# Reading a three-helix minibinder against a bacterial DNA-repair protein

Which surface does the binder cover? The target is a bacterial methylated-DNA–protein-cysteine methyltransferase, an enzyme family that repairs alkylated DNA by moving the alkyl group onto one of its own cysteines. The binder is a 75-residue minibinder. All structures and outcomes here are computed, not measured; whether any design really binds is unknown.

Target sequence: MTSVTEVLIESRMETPIGLMIVLSDREGVLRALDWEDHEDRLHRLLRRQYPVPAVLRTGAMPDDIHKAMKRYFDGDLTAIDVLPVRTGGTAFQHRVWEGLRRIPAGETRSYGALADAIGHPAAVRAVGAANGANPIGIVVPCHRVIGANGSLTGYGGGLARKQWLLAHERRP

Starting design: MRMSAKERYEAAERAFERLVAEVFEAAREANGNDDEDDDEAVIYSLTDEQFDLIDRAEVIMFRAWRAFEEAERRQ

A model of the two together, with the target as the first chain:
């Protein structure tokens, strides 16, 4: 087995909350989702995920990703649930991100509740750190985790985006 | 040592969370954020070095978790 340099295709899409950046692999699988005004964060997360730096190319967004994201922003909140994702990261991070995908749109969880749900009830801060290291915003819904007091004090894409996403998902 | 797989995991989980709490405290002090309840803001200020510390500790905890999980399955 040889180490393979990942080739990721960068594409962009206008949304109600800004210019969204998507990275997909050669198979069209979603690898990252972030924002034009947070590109430094996106690149930092990529450096942490790929021991050999990924090669980035500009290209078309895969049709399934584009259609699902458009449907999501148009109010079809579950359209993104079927999107396959693939990430680097640690086994613990993967467990947290899988747990995030089980939180339905319109619901939120505390960090403690998420830690409980994934079988690591004492690791609340570590779950928070893994939540913050999430490379795939929205589709891996780190915005659905809030502080135990209901606070929305942080989100990798900015607090305004978190507030918008949560309000968008509460719509009947 | 005669600790069960469960006891080894529980000890590793506590050690992991203690280390992460120390990392959070250091980040809070460096950034001037003294709100103890604002861990969410701290999450988004962690440096690459701080994430590396957490990632290394996580490997130890998760290895103990898998051993515990396997022991439970064999019962």
């Amino acid at each position: 087995m040889t180490s393979v340099t990942e080739v990721l295709i960068e594409s962009r899409m206008e949304t109600p909350i800004g210019l969204m950046i998507v990275l997909s692999d050669r198979e069209g699988v979603l690898r990252a989702l972030d924002w034009e005004d947070h590109e430094d964060r996106l690149h930092r997360l990529l450096r942490r995920q790929y021991p050999v730096p990924a090669v980035l190319r500009t290209g078309a967004m895969p049709d399934d990703i584009h259609k699902a994201m458009k449907r999501y922003f148009d109010g079809d909140l579950t359209a993104i649930d079927v999107l396959p994702v693939r990430t680097g990261g640690t086994a613990f991070q993967h467990r947290v991100w899988e747990g995030l995908r089980r939180i339905p749109a319109g619901e939120t969880r505390s960090y403690g509740a998420l830690a409980d749900a994934i079988g690591h009830p004492a690791a609340v801060r570590a779950v928070g750190a893994a939540n913050g290291a999430n490379p795939i915003g929205i589709v891996v819904p780190c915005h659905r985790v809030i502080g135990a007091n209901g606070s929305l004090t942080g989100y990798g894409g900015g607090l305004a985006r978190k507030q918008w996403l949560l309000a968008h998902e509460r719509r009947p | 040592m005669r600790m069960s797989a469960k006891e080894r995991y529980e000890a590793a989980e506590r050690a992991f969370e203690r280390l992460v709490a120390e990392v959070f405290e250091a980040a809070r002090e460096a950034n001037g954020n003294d709100d103890e309840d604002d861990d969410e803001a701290v999450i988004y200020s962690l440096t690459d070095e701080q994430f590396d510390l957490i990632d290394r500790a996580e490997v130890i905890m998760f290895r103990a978790w898998r051993a515990f999980e396997e022991a439970e399955r064999r019962q």

The covered surface is rich in arginine. Target helices supply R44, R47, R48, F92, R95, R125 and A129, while target loops supply T90, the stretch from G119 to A123, and the stretch from T153 to G156. Binder helix 1 lies along H120, A123 and R125, helix 2 reaches Y111 and the T153 loop, and helix 3 runs past R48, T90, F92 and R95. Each mutant below is compared with the running best, which at first is the starting design.

## Y44A

What happens when Y44, on binder helix 2, is cut back to alanine? The tyrosine packs against G132, G154, Y155 and G156 of the target.

Result: the mutant scores below the running best, which stays unchanged. The model gives no dependable placement for A44, so new contacts cannot be read. The likely reason is size: alanine is too small to replace the ring's packing.

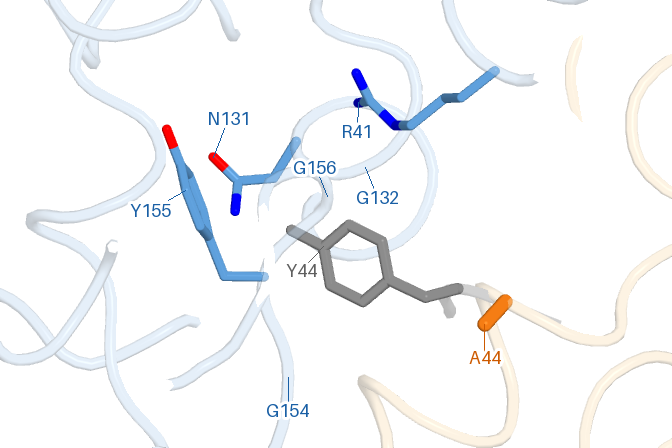
Y44A laid onto the earlier design's pose, with the old side chain gray, the new one orange and the target's residues, including G132, G154, Y155 and G156, blue. Only one of the repeated predictions is pictured each time, with dashes for its possible hydrogen bonds; the discussion ignores those that don't recur across predictions.

## F62D

Can an acid replace F62 on binder helix 3? The phenylalanine packs on the target's A91, F92 and R95.

Result: the mutant comes out far ahead in the prediction, and F62D is carried forward. D62 forms a salt bridge with R95, and a negative charge beside an arginine probably suits this spot better than a greasy ring. One blemish appears elsewhere: the binder's R28 now sits near the target's R125, like charge facing like.

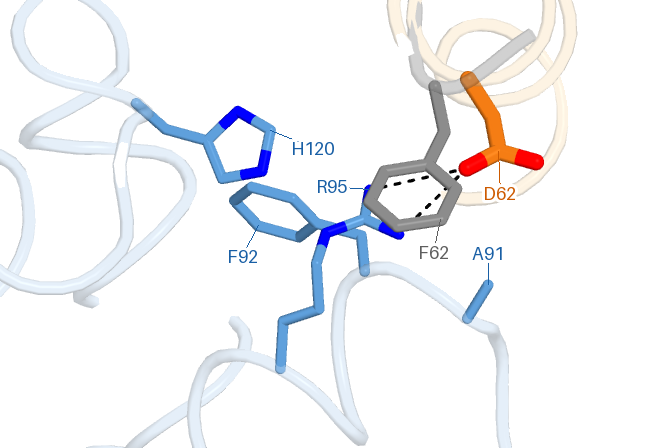
F62D beside the target's A91, F92, R95 and H120.

## D39N + D48S + F51M + M61V

What if four contact residues change together? On helix 2, D39 packs on and salt-bridges R125. On helix 3, D48 packs on R44, salt-bridges R47 and makes a backbone hydrogen bond to R48; F51 packs on R48 and A129; M61 packs on F92 and H120.

Result: the modelled interface deteriorates, and the running best stands. N39 hardly meets R125, S48 keeps only its backbone bond, M51 loses A129, and V61 has no steady target contact. Losing two acids that face arginines may explain much of this, but the mutant cannot separate the four effects.

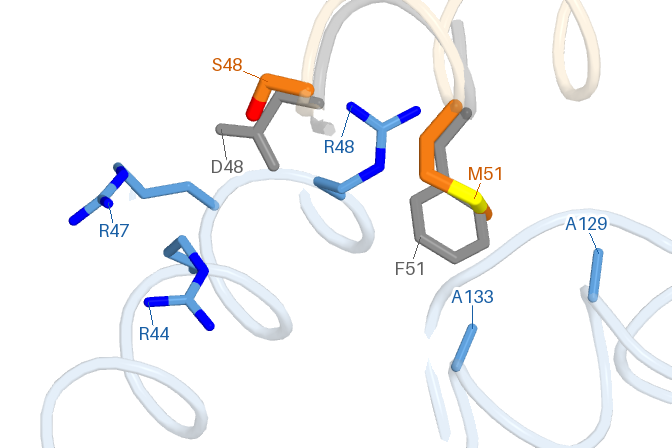
F51M and D48S near the target's R44, R47, R48, A129 and A133.

## E40D

Does a shorter acid serve at position 40 of helix 2? E40 hydrogen-bonds Y111 and the backbone of T153, packs on Y111, L152 and G154, and forms a salt bridge with K162.

Result: the mutant scores level with the running best, so the substitution is not kept. D40 still hydrogen-bonds Y111 and packs on T153, but the K162 bridge is gone, as are contacts from D38 and D39. Keeping an acid next to Y111 may be what matters most, though the contacts alone would suggest a loss.

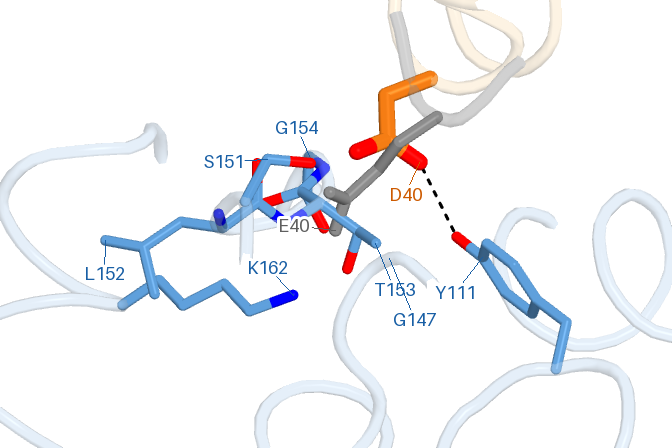
E40D near the target's Y111, L152, T153, G154 and K162.

## E17G + F51Y

What does this pair do on helices 1 and 3? E17 packs along A122 to R125 and hydrogen-bonds the backbone of V124, R125 and A126. F51 packs on R48 and A129.

Result: the mutant is predicted to bind more tightly, and both substitutions are carried forward. G17 gives up nearly everything, touching A122 only lightly. Y51 keeps the old packing, adds A133, and hydrogen-bonds the backbone of A129. A ring that also carries a polar group plausibly helps there, but neither change was tested alone.

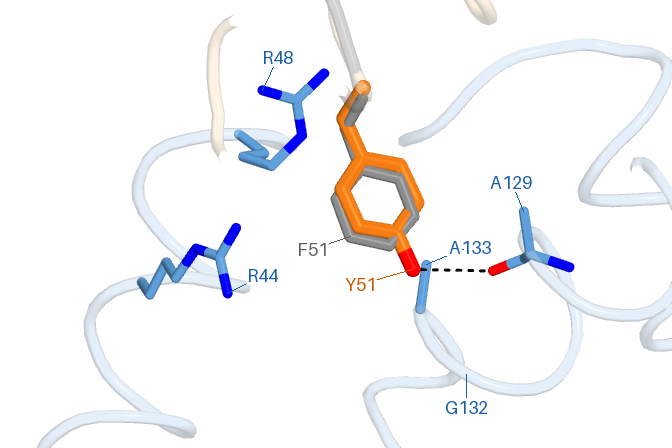
F51Y near the target's R44, R48, A129, G132 and A133.

## Y9F + F16H + E40F + Y44F

Can phenylalanine replace polar residues while F16 becomes histidine? On helix 1, Y9 hydrogen-bonds H120 and the backbone of G119, and F16 packs on F92, A123 and A126. On helix 2, E40 bonds with Y111, T153 and K162, and Y44 packs on G132, G154, Y155 and G156.

Result: this combination is computed to be unfavorable, and the running best holds. F9 has no steady contact, H16 makes only slight ones, and F40 packs on Y111, V124, R125 and T153 without polar bonds. F44 keeps all of Y44's packing. The loss of polar partners at 9 and 40 is a reasonable suspect, not a proven one.

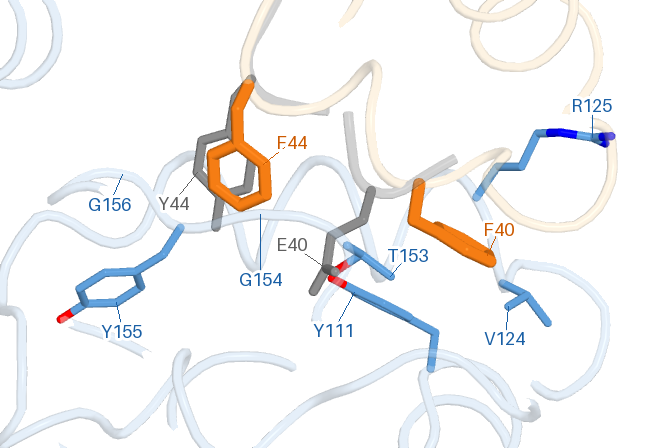
E40F and Y44F near the target's Y111, R125, T153, G154 and Y155.

## W65Y

Does W65, late in helix 3, need its larger ring? It packs on H120.

Result: there is no real change in the prediction, and tryptophan stays for now. Y65 packs on R95 instead of H120. Both side chains are aromatic, which may be why one substitutes for the other so evenly.

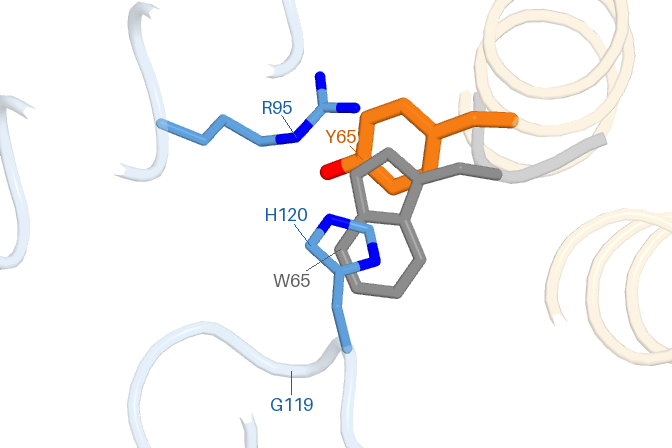
W65Y near the target's R95, G119 and H120.

## A41G

What does losing a methyl group do at position 41 of helix 2? A41 makes only a glancing contact with T153.

Result: the two designs come out even, and the running best is kept. G41 makes a hydrogen bond to T153 through its own backbone. With so little side chain involved either way, a small effect is unsurprising.

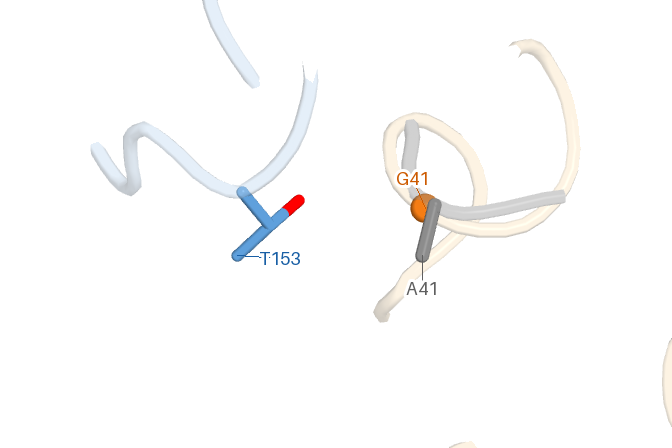
A41G beside the target's T153.

## E40D + E58A + A64F + W65Y

What if two substitutions already seen are joined by two new ones on helix 3? E40 bonds with Y111, T153 and K162; E58 hydrogen-bonds T90 and packs on T90 and F92; A64 has no steady target contact; W65 packs on H120.

Result: the mutant comes out ahead in the prediction, and all four substitutions are carried forward. D40 keeps Y111 and G154, A58 keeps F92, Y65 packs on both R95 and H120, and F64 still touches nothing steadily. Fewer polar contacts remain, so the contacts do not explain the gain, and no single change can claim it.

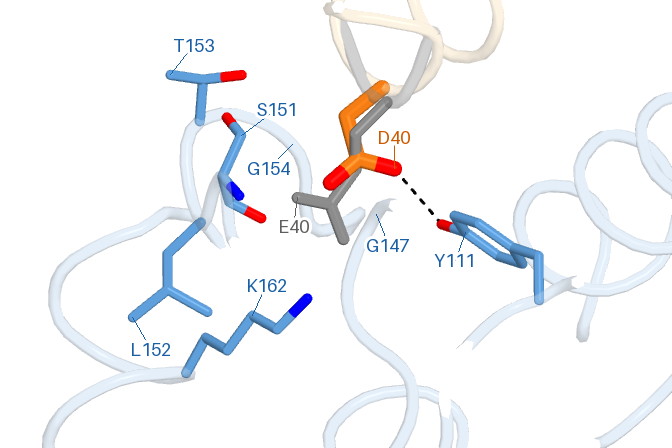
E40D near the target's Y111, L152, T153, G154 and K162.

## E13D + F16Y + Y44H + R66V

How do these four substitutions fare together? On helix 1, E13 packs on H120 and A122 and hydrogen-bonds the backbone of A122, while F16 packs on F92, A123 and A126. Y44 packs on G132, G154, Y155 and G156. R66, on helix 3, has no steady contact.

Result: the mutant scores below the running best, which remains. D13 gains a hydrogen bond to H120, Y16 keeps its packing, and V66 still touches nothing. H44 hydrogen-bonds the backbone of G154 and Y155 but no longer packs on G132 or G156. That smaller footprint may contribute, though the blame cannot be assigned.

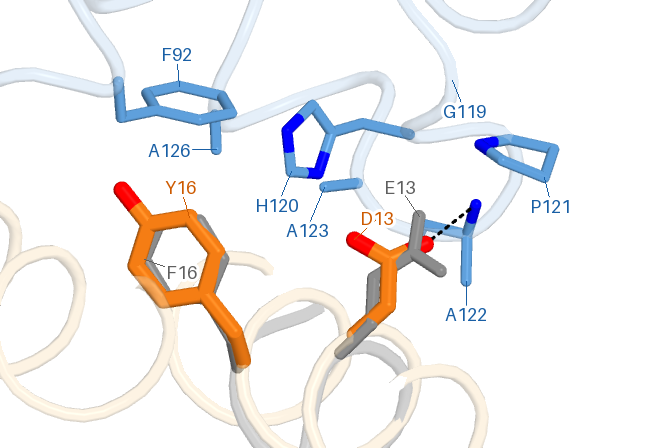
E13D and F16Y near the target's F92, H120, A122, A123 and A126.

## A21T + I43V + D55R + D62S

Can charge be altered on helix 3 while helices 1 and 2 change too? A21 only grazes R125; I43 packs on Y111, G128 and A129; D55 salt-bridges R48 and packs on T90; D62 salt-bridges R95.

Result: the mutant falls far behind in the prediction, and nothing is kept. T21 packs on R125 and V43 on G132, but R55 retains only T90 and S62 makes only faint contacts with A91 and F92. Y44 also loses G154 and Y155. Removing two acids that faced arginines is a likely contributor.

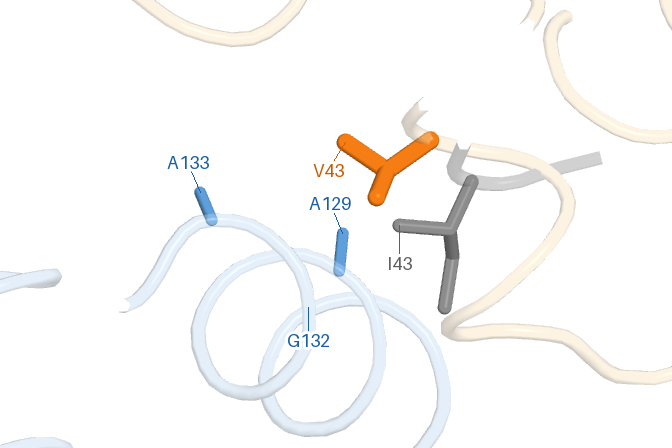
I43V, with the old binder laid onto the new pose, near the target's A129, G132 and A133.

## Y44L + V59R

Will a greasy but non-aromatic residue do at 44? Y44 packs on G132, G154, Y155 and G156, while V59 on helix 3 lies at the edge of T90.

Result: the mutant is predicted to bind more weakly, so the running best stands. R59 now packs on T90, but L44 makes only slight contact with Y155 and G156. Leucine has no aromatic ring to cover this patch, a plausible cause that the pairing leaves unproven.

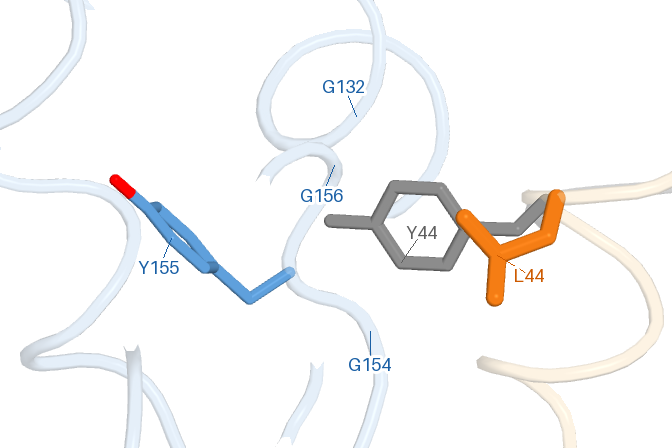
Y44L near the target's G132, G154, Y155 and G156.

## E13D

What does the shorter acid do alone at position 13 of helix 1? E13 packs on H120 and A122 and hydrogen-bonds the backbone of A122.

Result: the prediction hardly moves, and E13 stays. D13 preserves those contacts and adds a hydrogen bond to H120. The charge is the same, which fits the near-equal outcome.

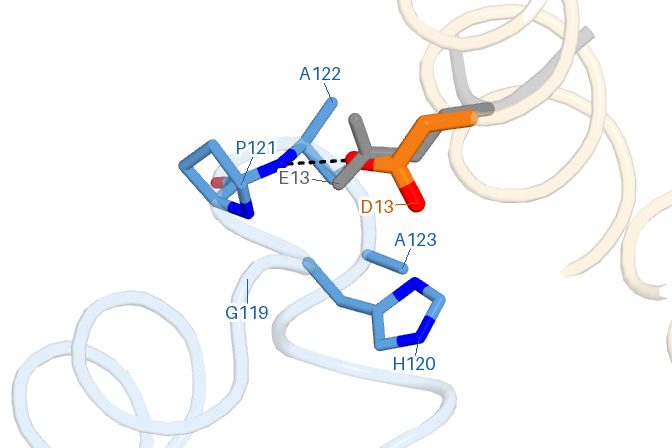
E13D near the target's G119, H120, P121, A122 and A123.

## A21D + E22P + D55E + A58E

Do more acids help on this arginine-rich surface? A21 grazes R125, E22 touches nothing steadily, D55 salt-bridges R48 and packs on T90, and A58 packs on F92.

Result: the modelled interface deteriorates, and the running best is unchanged. Yet D21 salt-bridges R125, E55 keeps R48 and adds a hydrogen bond to Q93, and E58 hydrogen-bonds T90. The contacts do not explain the loss; proline, which tends to disrupt helices, may be costly at 22.

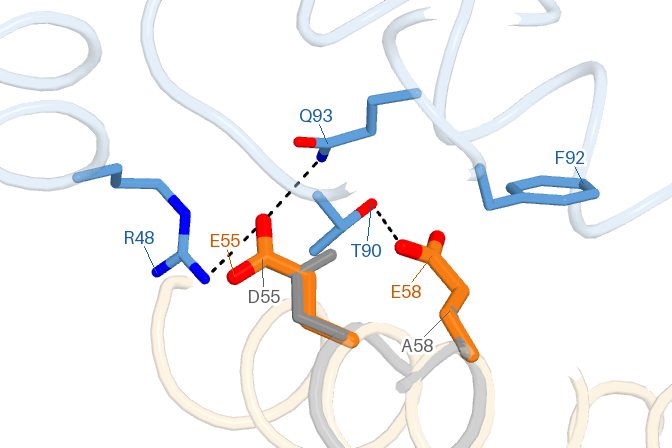
D55E and A58E near the target's R48, T90, F92 and Q93.

## D37N + D39R + D40E + D55F

What follows when three acids go and a fourth is lengthened? D37, in the loop before helix 2, has no steady contact. D39 salt-bridges R125, D40 hydrogen-bonds Y111, and D55 salt-bridges R48.

Result: the mutant is computed to be strongly unfavorable, and no substitution is kept. The model cannot place the new side chains reliably, so their contacts say nothing. R39 would set a positive charge where an acid faced R125, a probable part of the problem.

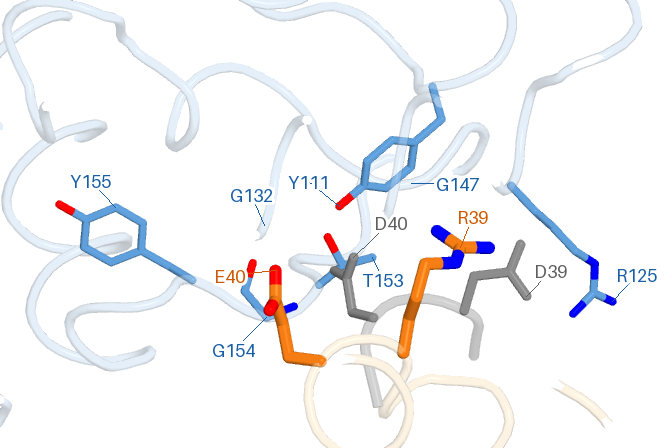
D40E and D39R near the target's Y111, R125, T153, G154 and Y155.

## D55E

Is a longer acid any different on its own at position 55 of helix 3? D55 salt-bridges R48 and packs on T90.

Result: the mutant matches the running best, and D55 stays. E55 keeps both contacts and adds a hydrogen bond to Q93. Either acid can answer R48, which probably accounts for the tie.

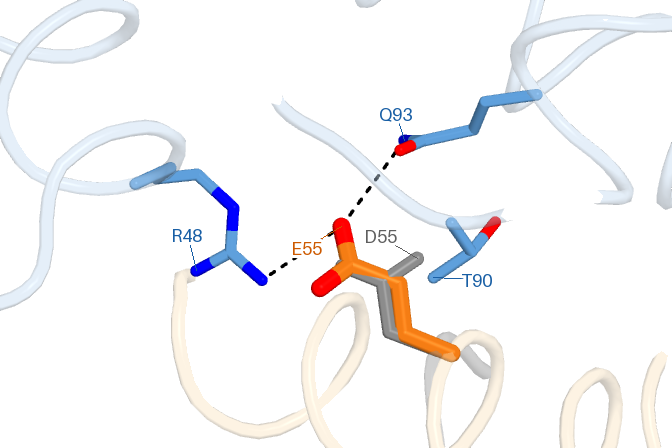
D55E near the target's R48, T90 and Q93.

## Which design stands at the end?

The overall best is the starting design plus F62D, E17G, F51Y, E40D, E58A, A64F and W65Y. It scores far above the start in the prediction.

Final design: MRMSAKERYEAAERAFGRLVAEVFEAAREANGNDDEDDDDAVIYSLTDEQYDLIDRAAVIMDRFYRAFEEAERRQ

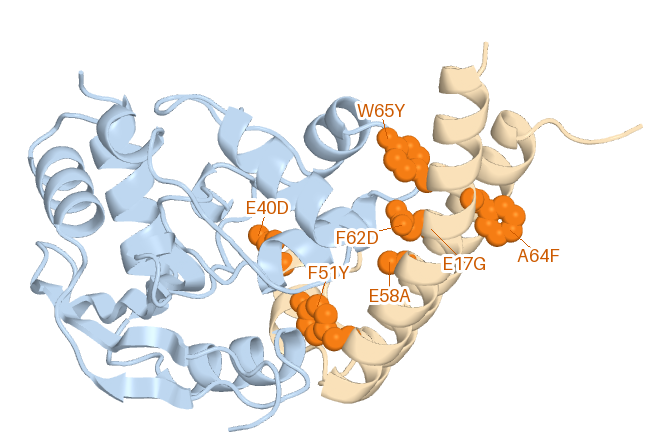
The whole final complex, target pale blue and binder pale orange, with the side chains that differ from the start as orange spheres.

## What does this target want from a binder?

The predictions favor acids facing the target's arginines. Position 62 is the clearest case, since F62D alone brought a large gain beside R95. At 55, aspartate and glutamate do equally well against R48, while arginine and phenylalanine appeared only in mutants that fell far behind. Acids at 39 and 48 look worth keeping, though their replacements were never tested alone.

They also favor a large aromatic at 44, against G132 and the G154 to G156 loop. Alanine alone lost there; leucine and histidine lost in company, and so did phenylalanine despite full packing. Tyrosine suits 51, with the doubt that it arrived alongside E17G. Tryptophan and tyrosine are interchangeable at 65.

On helix 1, Y9 reaches G119 and H120, F16 packs on F92, and either acid serves at 13. At 40, an acid near Y111 seems sufficient.

What should be avoided? Shrinking position 44, and probably placing positive charge at 39 or 55 or proline within helix 1. R28, close to R125, remains an untested weak spot. More contacts did not always mean a better prediction, so a contact list is a guide, not a verdict.